This handout follows an antibody Fv against the DUF1659 domain-containing protein from Vagococcus lutrae. HC and LC mark the binder's heavy and light chains; residues without a chain label belong to the target. Numbering runs sequentially along each chain.

Target sequence: MKEWISNQVELHFAVDGEEKMKKQTISNIIQNPAESDVLAYARLIERLVPEKMNLDSTVLVEKTRFTA
Starting binder, HC then LC: VH: QVQLVQSGGEVKKPGASVKVSCKASGYIGDFNLISWVRQAPGQGLEWMGWIFNMFDKANYEQKFQGRVTMTTDTSTGTAYMELRSLTSDDTAVYYCARLEVYPRGEDAMLAMAVWGQGTTVTVSS VL: DIQLTQSPDSLAVSLGERATINCKSSQSLLREIANGNPLAWYQQKPGQPPKLLIYWASDRASGVPDRFSGSGSGTDFTLTISSLQAEDVAVYYCQQTYSTPWTFGGGTKVDIK

The site combines a helical face, including Tyr41, Leu44, Ile45, Arg47 and Leu48, with neighboring strands that carry Phe13, Gln24 and Met53. In the starting model, HC Phe31, Phe52 and Phe55 cover greasy patches, HC Asp107 forms a salt bridge with Arg47, and LC Arg31 sits near that same arginine. Both structures and effects are computed, the effects from how the modelled interfaces score; nothing here is measured.

Problem: The first variant is HC F31R/A108D, with one change in CDR-H1 and one in CDR-H3. What happens when both positions gain a charge?

Solution: The variant is predicted to bind worse, so the starting design remains the current lead. Phe31 packs against Ile45, and Ala108 fits against Ala40 and Leu44. The model cannot place either replacement reliably, so their new contacts stay unknown. A likely reason is that charged groups suit these largely nonpolar surroundings poorly.

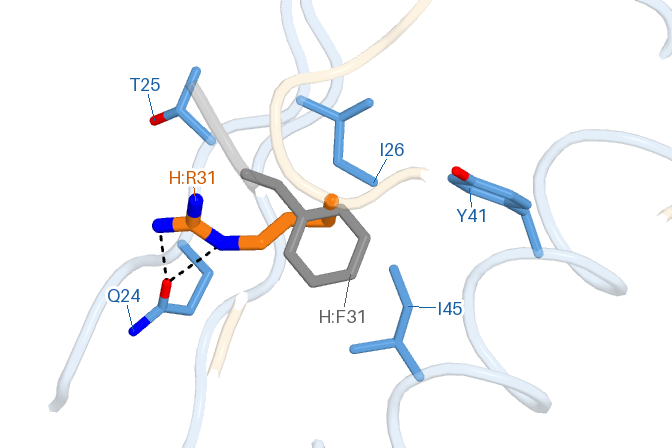
HC F31R near Gln24, Thr25, Ile26, Tyr41 and Ile45, with the old side chain gray, the new one orange and the target's residues blue. The close-ups each come from a single predicted structure, whose polar contacts are dashed; the text goes by what most predictions agree on, which may be fewer bonds.

Problem: LC N37D/W102Y alters CDR-L1 and CDR-L3. Can changes at the edge of the light chain matter?

Solution: The predicted effect is strongly positive, and this variant becomes the current lead. Yet the direct contacts explain little: position 37 has no steady target contact before or after, and Tyr102 only grazes Leu48, which Trp102 does not steadily touch. Elsewhere, HC Asp30 gains contact with Ile26 and a hydrogen bond to the backbone of Ser27, while HC Phe31 reaches Leu48. The pair shares the credit.

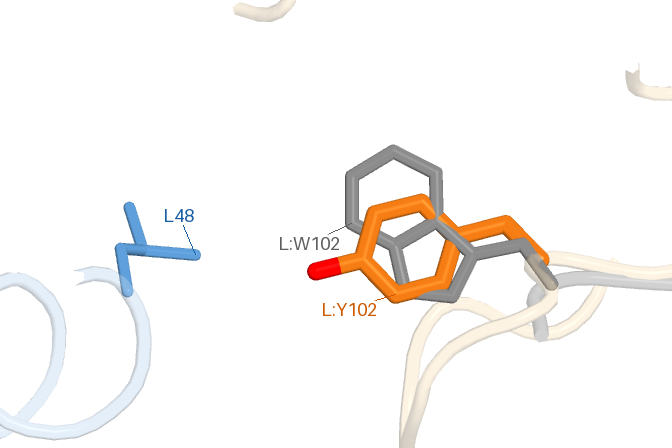
LC W102Y beside Leu48.

Problem: HC F52T/D107Y replaces an aromatic residue in CDR-H2 and an acid in CDR-H3. How does the interface respond?

Solution: It is strongly disfavored by the calculation, and the current lead stands. Phe52 packs on Leu48; Asp107 touches Arg43 and pairs with Arg47. Neither new side chain has a trustworthy modelled position. The variant removes a large greasy group and a negative charge facing arginine, a plausible reason for the loss, though the two effects cannot be separated.

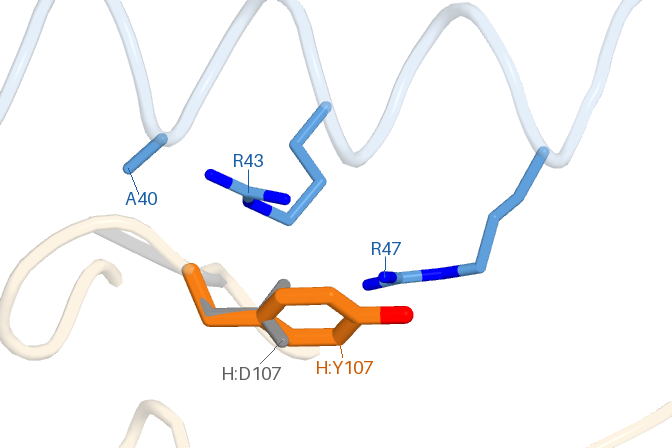
HC D107Y near Ala40, Arg43 and Arg47.

Problem: HC D30T/F52Y changes CDR-H1 and CDR-H2. Is a smaller polar group at 30, with an added hydroxyl at 52, a good exchange?

Solution: The variant is computed to be highly unfavorable and is not kept. Thr30 trades Asp30's contact with Ile26 and hydrogen bond to the Ser27 backbone for packing and a backbone hydrogen bond at Thr25. Tyr52 keeps Leu48 and adds Ile45 and Gln24, including a hydrogen bond to the latter. However, HC Tyr27, Phe31 and Met54 each lose a contact. Perhaps the local gains do not repay that wider shift.

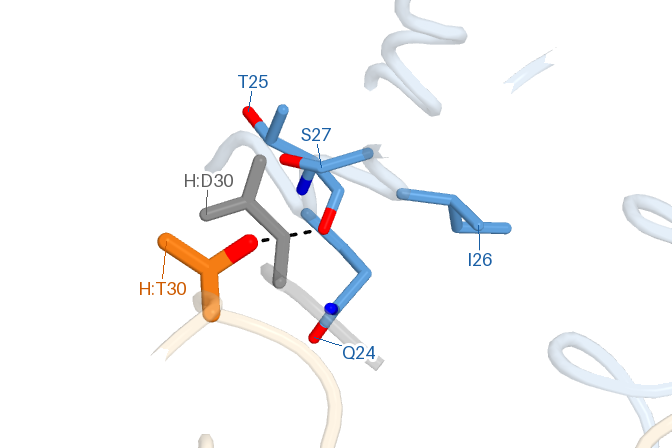
HC D30T near Gln24, Thr25, Ile26 and Ser27.

Problem: HC Y27G/L33Y makes two changes in CDR-H1, removing one side chain and enlarging another. What is the net effect?

Solution: This change pair is expected to hurt badly, leaving the current lead in place. Gly27 cannot make Tyr27's side-chain hydrogen bond to Asn28, while Tyr33 still packs on Leu48 as Leu33 does. The neighboring contacts of HC Asp30 with Ile26 and Ser27 disappear, as does that of Phe31 with Leu48. Lost support from the loop may contribute, but neither change is isolated.

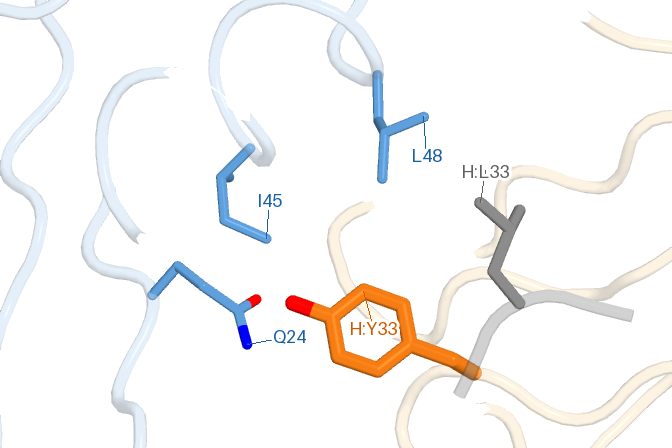
HC L33Y near Gln24, Ile45 and Leu48.

Problem: HC K57H/LC R31Y replaces a basic side chain in CDR-H2 and another in CDR-L1. Do aromatic rings serve better here?

Solution: The variant is predicted to bind better, and it becomes the current lead. His57 keeps Lys57's contact with Pro50 and adds Val49. LC Tyr31 still packs on Arg47, but without arginine's matching positive charge. Relief of that repulsion is a reasonable partial explanation. HC Phe31 also gains Leu44 and Phe55 gains Gln24, while HC Pro103 loses Asp37.

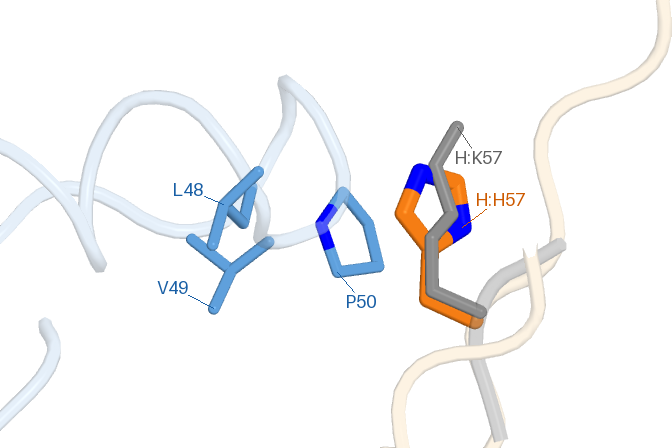
HC K57H near Leu48, Val49 and Pro50.

Problem: HC D107P/LC Y31A changes both chains near the target's arginines. Can smaller, uncharged side chains replace the acid and the ring?

Solution: The predicted effect is strongly negative, so the variant is set aside. Pro107 makes only slight contact with Arg47, losing Asp107's salt bridge and its packing on Arg43; LC Ala31 loses Arg47 entirely. HC Glu106 forms a new salt bridge with Arg43 but gives up Ser36 and Leu39. The new charge pairing apparently does not compensate for the combined losses.

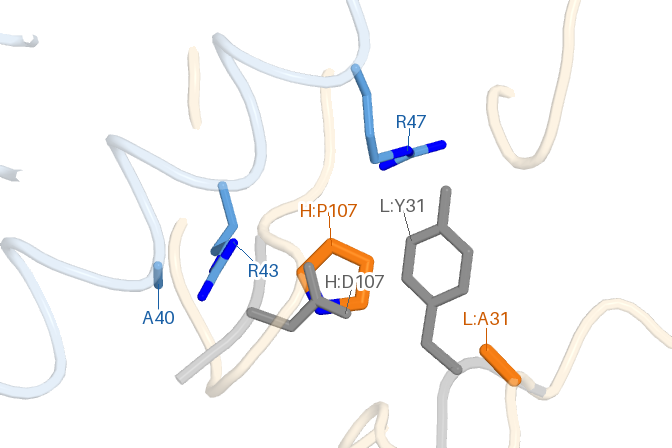
HC D107P and LC Y31A near Ala40, Arg43 and Arg47.

Problem: HC G105L/LC Y31T adds bulk in CDR-H3 and trims the CDR-L1 side chain. Which way does the balance move?

Solution: Hardly at all: the calculation finds it essentially neutral, and the current lead is retained. Leu105 makes only marginal contact with Ser36, Asp37 and Ala40, little more than Gly105 does. LC Thr31 loses the packing on Arg47, while HC Glu106 gains a salt bridge with Arg43. Offsetting effects are possible, but the pair cannot prove them.

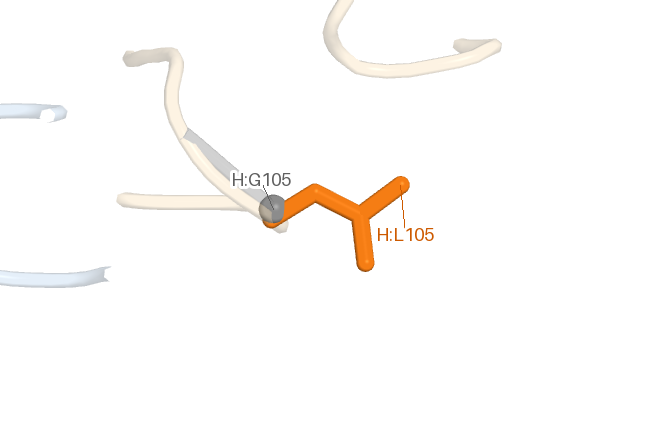
HC G105L, with no target residue close enough to be drawn.

Problem: HC F52V/F55I swaps two CDR-H2 aromatics for branched aliphatic residues. Is greasiness alone enough?

Solution: The variant is strongly disfavored by the calculation and goes no further. Val52 loses steady contact with Ile45, Leu48 and Val49. Ile55 retains Gln24 and Val49 but loses Phe13, Lys22, Pro50 and Met53. Both replacements are nonpolar, so reduced reach and surface coverage are the likelier problem.

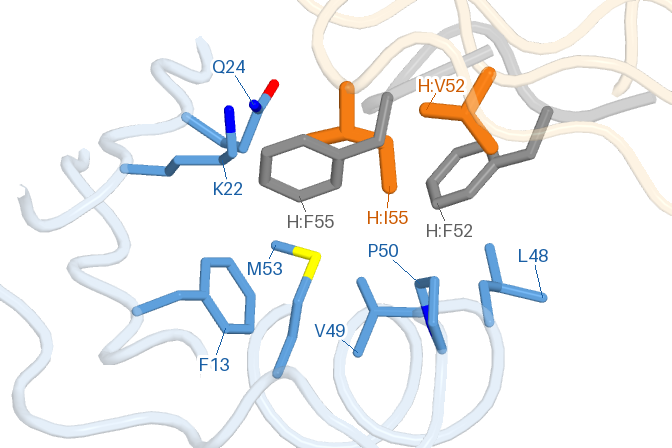
HC F52V and F55I among Phe13, Lys22, Gln24, Leu48, Val49, Pro50 and Met53.

Problem: HC D30T/H57N makes polar substitutions in CDR-H1 and CDR-H2. Can new hydrogen bonding sustain the site?

Solution: The variant is expected to hurt, and the current lead is unchanged. Asn57 keeps Val49 and Pro50 and even gains a hydrogen bond to the Leu48 backbone. Thr30 retains a bond to the Ser27 backbone but loses Asp30's additional bond to Ser27 and packing on Ile26. HC Phe31 also loses Leu44. The extra bond at 57 seems insufficient to offset these losses.

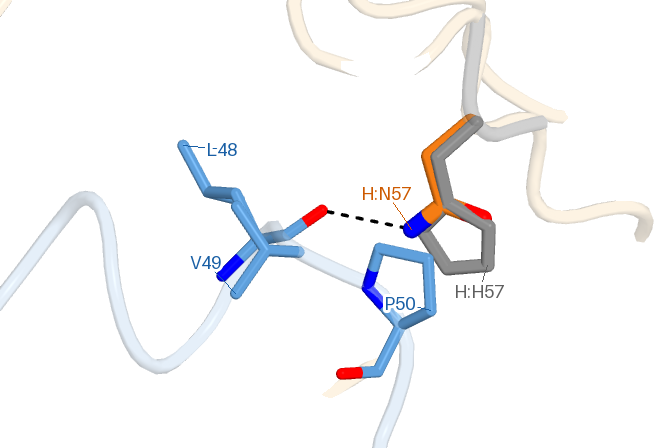
HC H57N near Leu48, Val49 and Pro50.

Problem: HC F55G/D107W removes one aromatic side chain in CDR-H2 and introduces another in CDR-H3. Does the exchange work?

Solution: It is computed to be very unfavorable and is not carried forward. Gly55 barely reaches Pro50 and Met53, abandoning most of Phe55's broad contact. Trp107 packs on Arg43 and Arg47 but cannot reproduce Asp107's salt bridge. HC Ala108 also loses its backbone hydrogen bond to Arg47. Missing bulk and missing charge are both plausible causes.

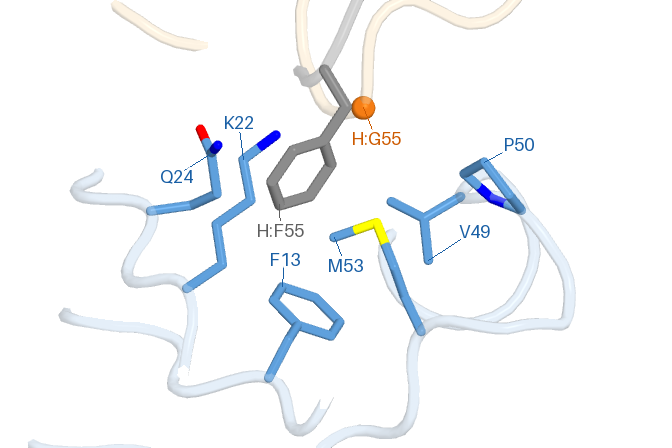
HC F55G near Phe13, Lys22, Gln24, Val49, Pro50 and Met53.

Problem: HC L33A/L110I trims CDR-H1 and reshapes a greasy side chain in CDR-H3. How much does their fit matter?

Solution: Enough that the variant is predicted to bind worse; the current lead holds. Ala33 loses Leu33's packing on Leu48. Ile110 still meets Leu44 but no longer Leu48. The shared loss around Leu48 is a sensible explanation, without showing which change costs more.

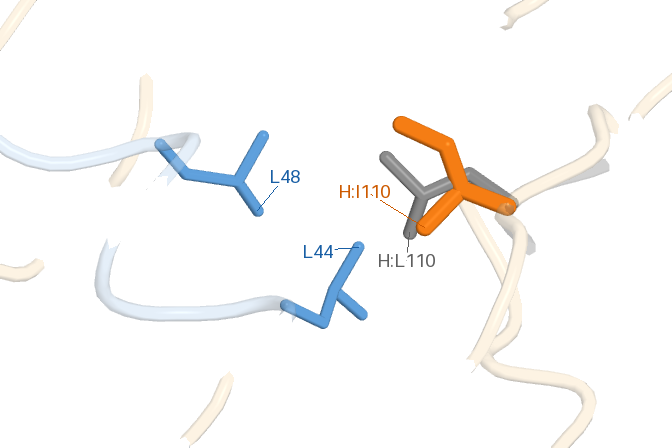
HC L110I near Leu44 and Leu48.

Problem: HC D107F/A108D removes an acid from one CDR-H3 position and places one next door. Is the location of the charge important?

Solution: The predicted effect is strongly negative, and the variant is dropped. Asp107 pairs with Arg47 and touches Arg43, while Ala108 packs on Ala40 and Leu44 and makes a backbone hydrogen bond to Arg47. Neither replacement can be placed with confidence. The result fits a need for acid at 107 and a small nonpolar group at 108, but does not separate them.

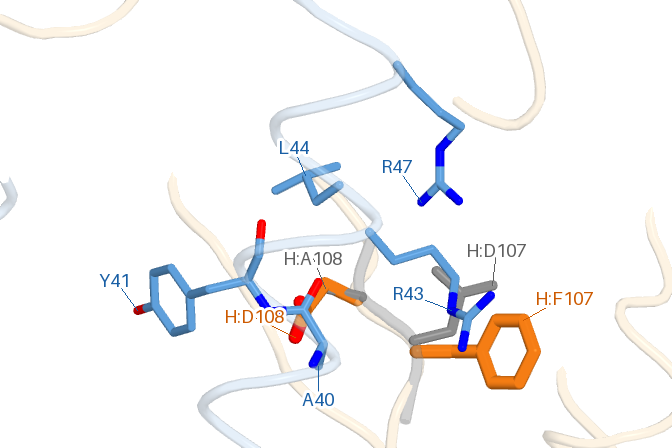
HC D107F and A108D near Ala40, Tyr41, Arg43, Leu44 and Arg47.

Problem: HC D30N/F52W removes a charge in CDR-H1 and enlarges an aromatic in CDR-H2. Are these close substitutes adequate?

Solution: No; the calculation disfavors the pair by a large margin, and the current lead stays. Trp52 retains Ile45, Leu48 and Val49. Asn30 keeps Ile26 but exchanges its bonds at Ser27 for one to the Thr25 backbone. HC Phe31, Leu33 and Met54 each lose a contact, although His57 gains a bond to the Leu48 backbone. The listed contacts do not fully explain so large a penalty.

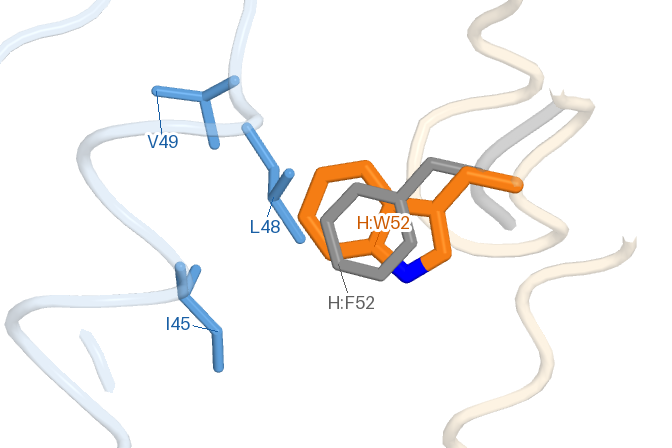
HC F52W near Ile45, Leu48 and Val49.

Problem: HC F55L/E106Y shortens a CDR-H2 side chain and replaces an acid in CDR-H3. Can the surrounding contacts absorb both?

Solution: The variant is computed to be unfavorable, so it is not adopted. Leu55 keeps Gln24, Val49 and Met53 but loses Phe13, Lys22 and Pro50. Tyr106 preserves the packing on Ser36 and Leu39 and the backbone hydrogen bond to Arg43. The visible loss is therefore at 55, where leucine covers less surface, though a cost at 106 remains possible.

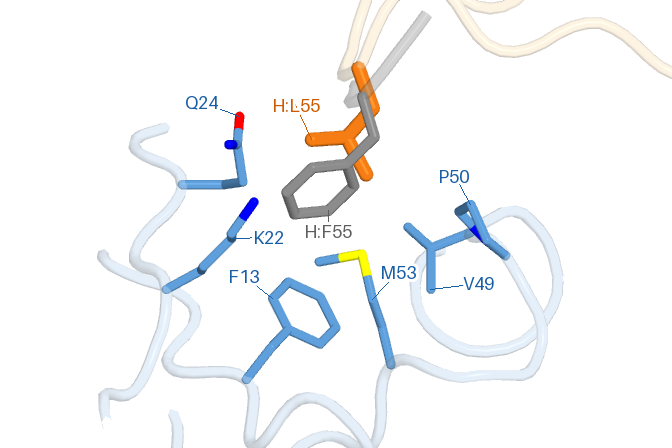
HC F55L near Phe13, Lys22, Gln24, Val49, Pro50 and Met53.

Problem: LC I33G/N35D changes two CDR-L1 positions. Does this loop tolerate less bulk and an added negative charge?

Solution: The variant is predicted to bind worse and is not kept. Gly33 loses Ile33's packing on Arg43; position 35 has no steady target contact either way. Several heavy-chain contacts also rearrange, with Phe31 losing Leu44 and Glu106 losing Ser36. Lost bulk at 33 may contribute, but the contacts leave the role of 35 unclear.

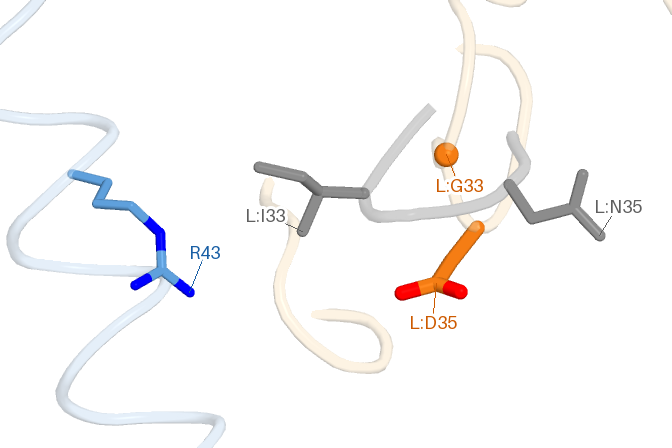
LC I33G and N35D near Arg43.

The overall best is the current lead, carrying LC N37D/W102Y and HC K57H/LC R31Y. It is predicted to bind far better than the starting design.

Final binder, HC then LC: VH: QVQLVQSGGEVKKPGASVKVSCKASGYIGDFNLISWVRQAPGQGLEWMGWIFNMFDHANYEQKFQGRVTMTTDTSTGTAYMELRSLTSDDTAVYYCARLEVYPRGEDAMLAMAVWGQGTTVTVSS VL: DIQLTQSPDSLAVSLGERATINCKSSQSLLYEIANGDPLAWYQQKPGQPPKLLIYWASDRASGVPDRFSGSGSGTDFTLTISSLQAEDVAVYYCQQTYSTPYTFGGGTKVDIK

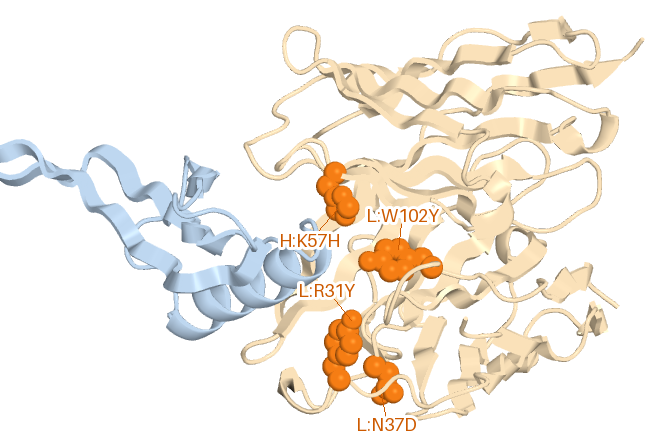
The whole final complex, with the target pale blue, the binder pale orange and side chains that differ from the start as orange spheres.

The predictions favor a binder that covers the greasy surface with broad side chains and meets the arginines with well-placed acid. HC Phe52 and Phe55 are central: every replacement tried at either position is in a losing pair, and smaller groups at 55 consistently give up contacts. HC Phe31, Leu33 and Leu110 support the Leu44–Leu48 region. HC Asp107 suits Arg47, and none of its uncharged replacements appears in a favorable variant. Keep HC Ala108 small and nonpolar, and HC Asp30 able to bond around Ser27. At LC 31, avoid positive charge facing Arg47; tyrosine is favored in its pair, but the neutral threonine variant suggests the ring is not essential. HC His57 is a sound choice beside Val49 and Pro50. Because changes are tested in pairs, these remain preferences, not isolated proofs.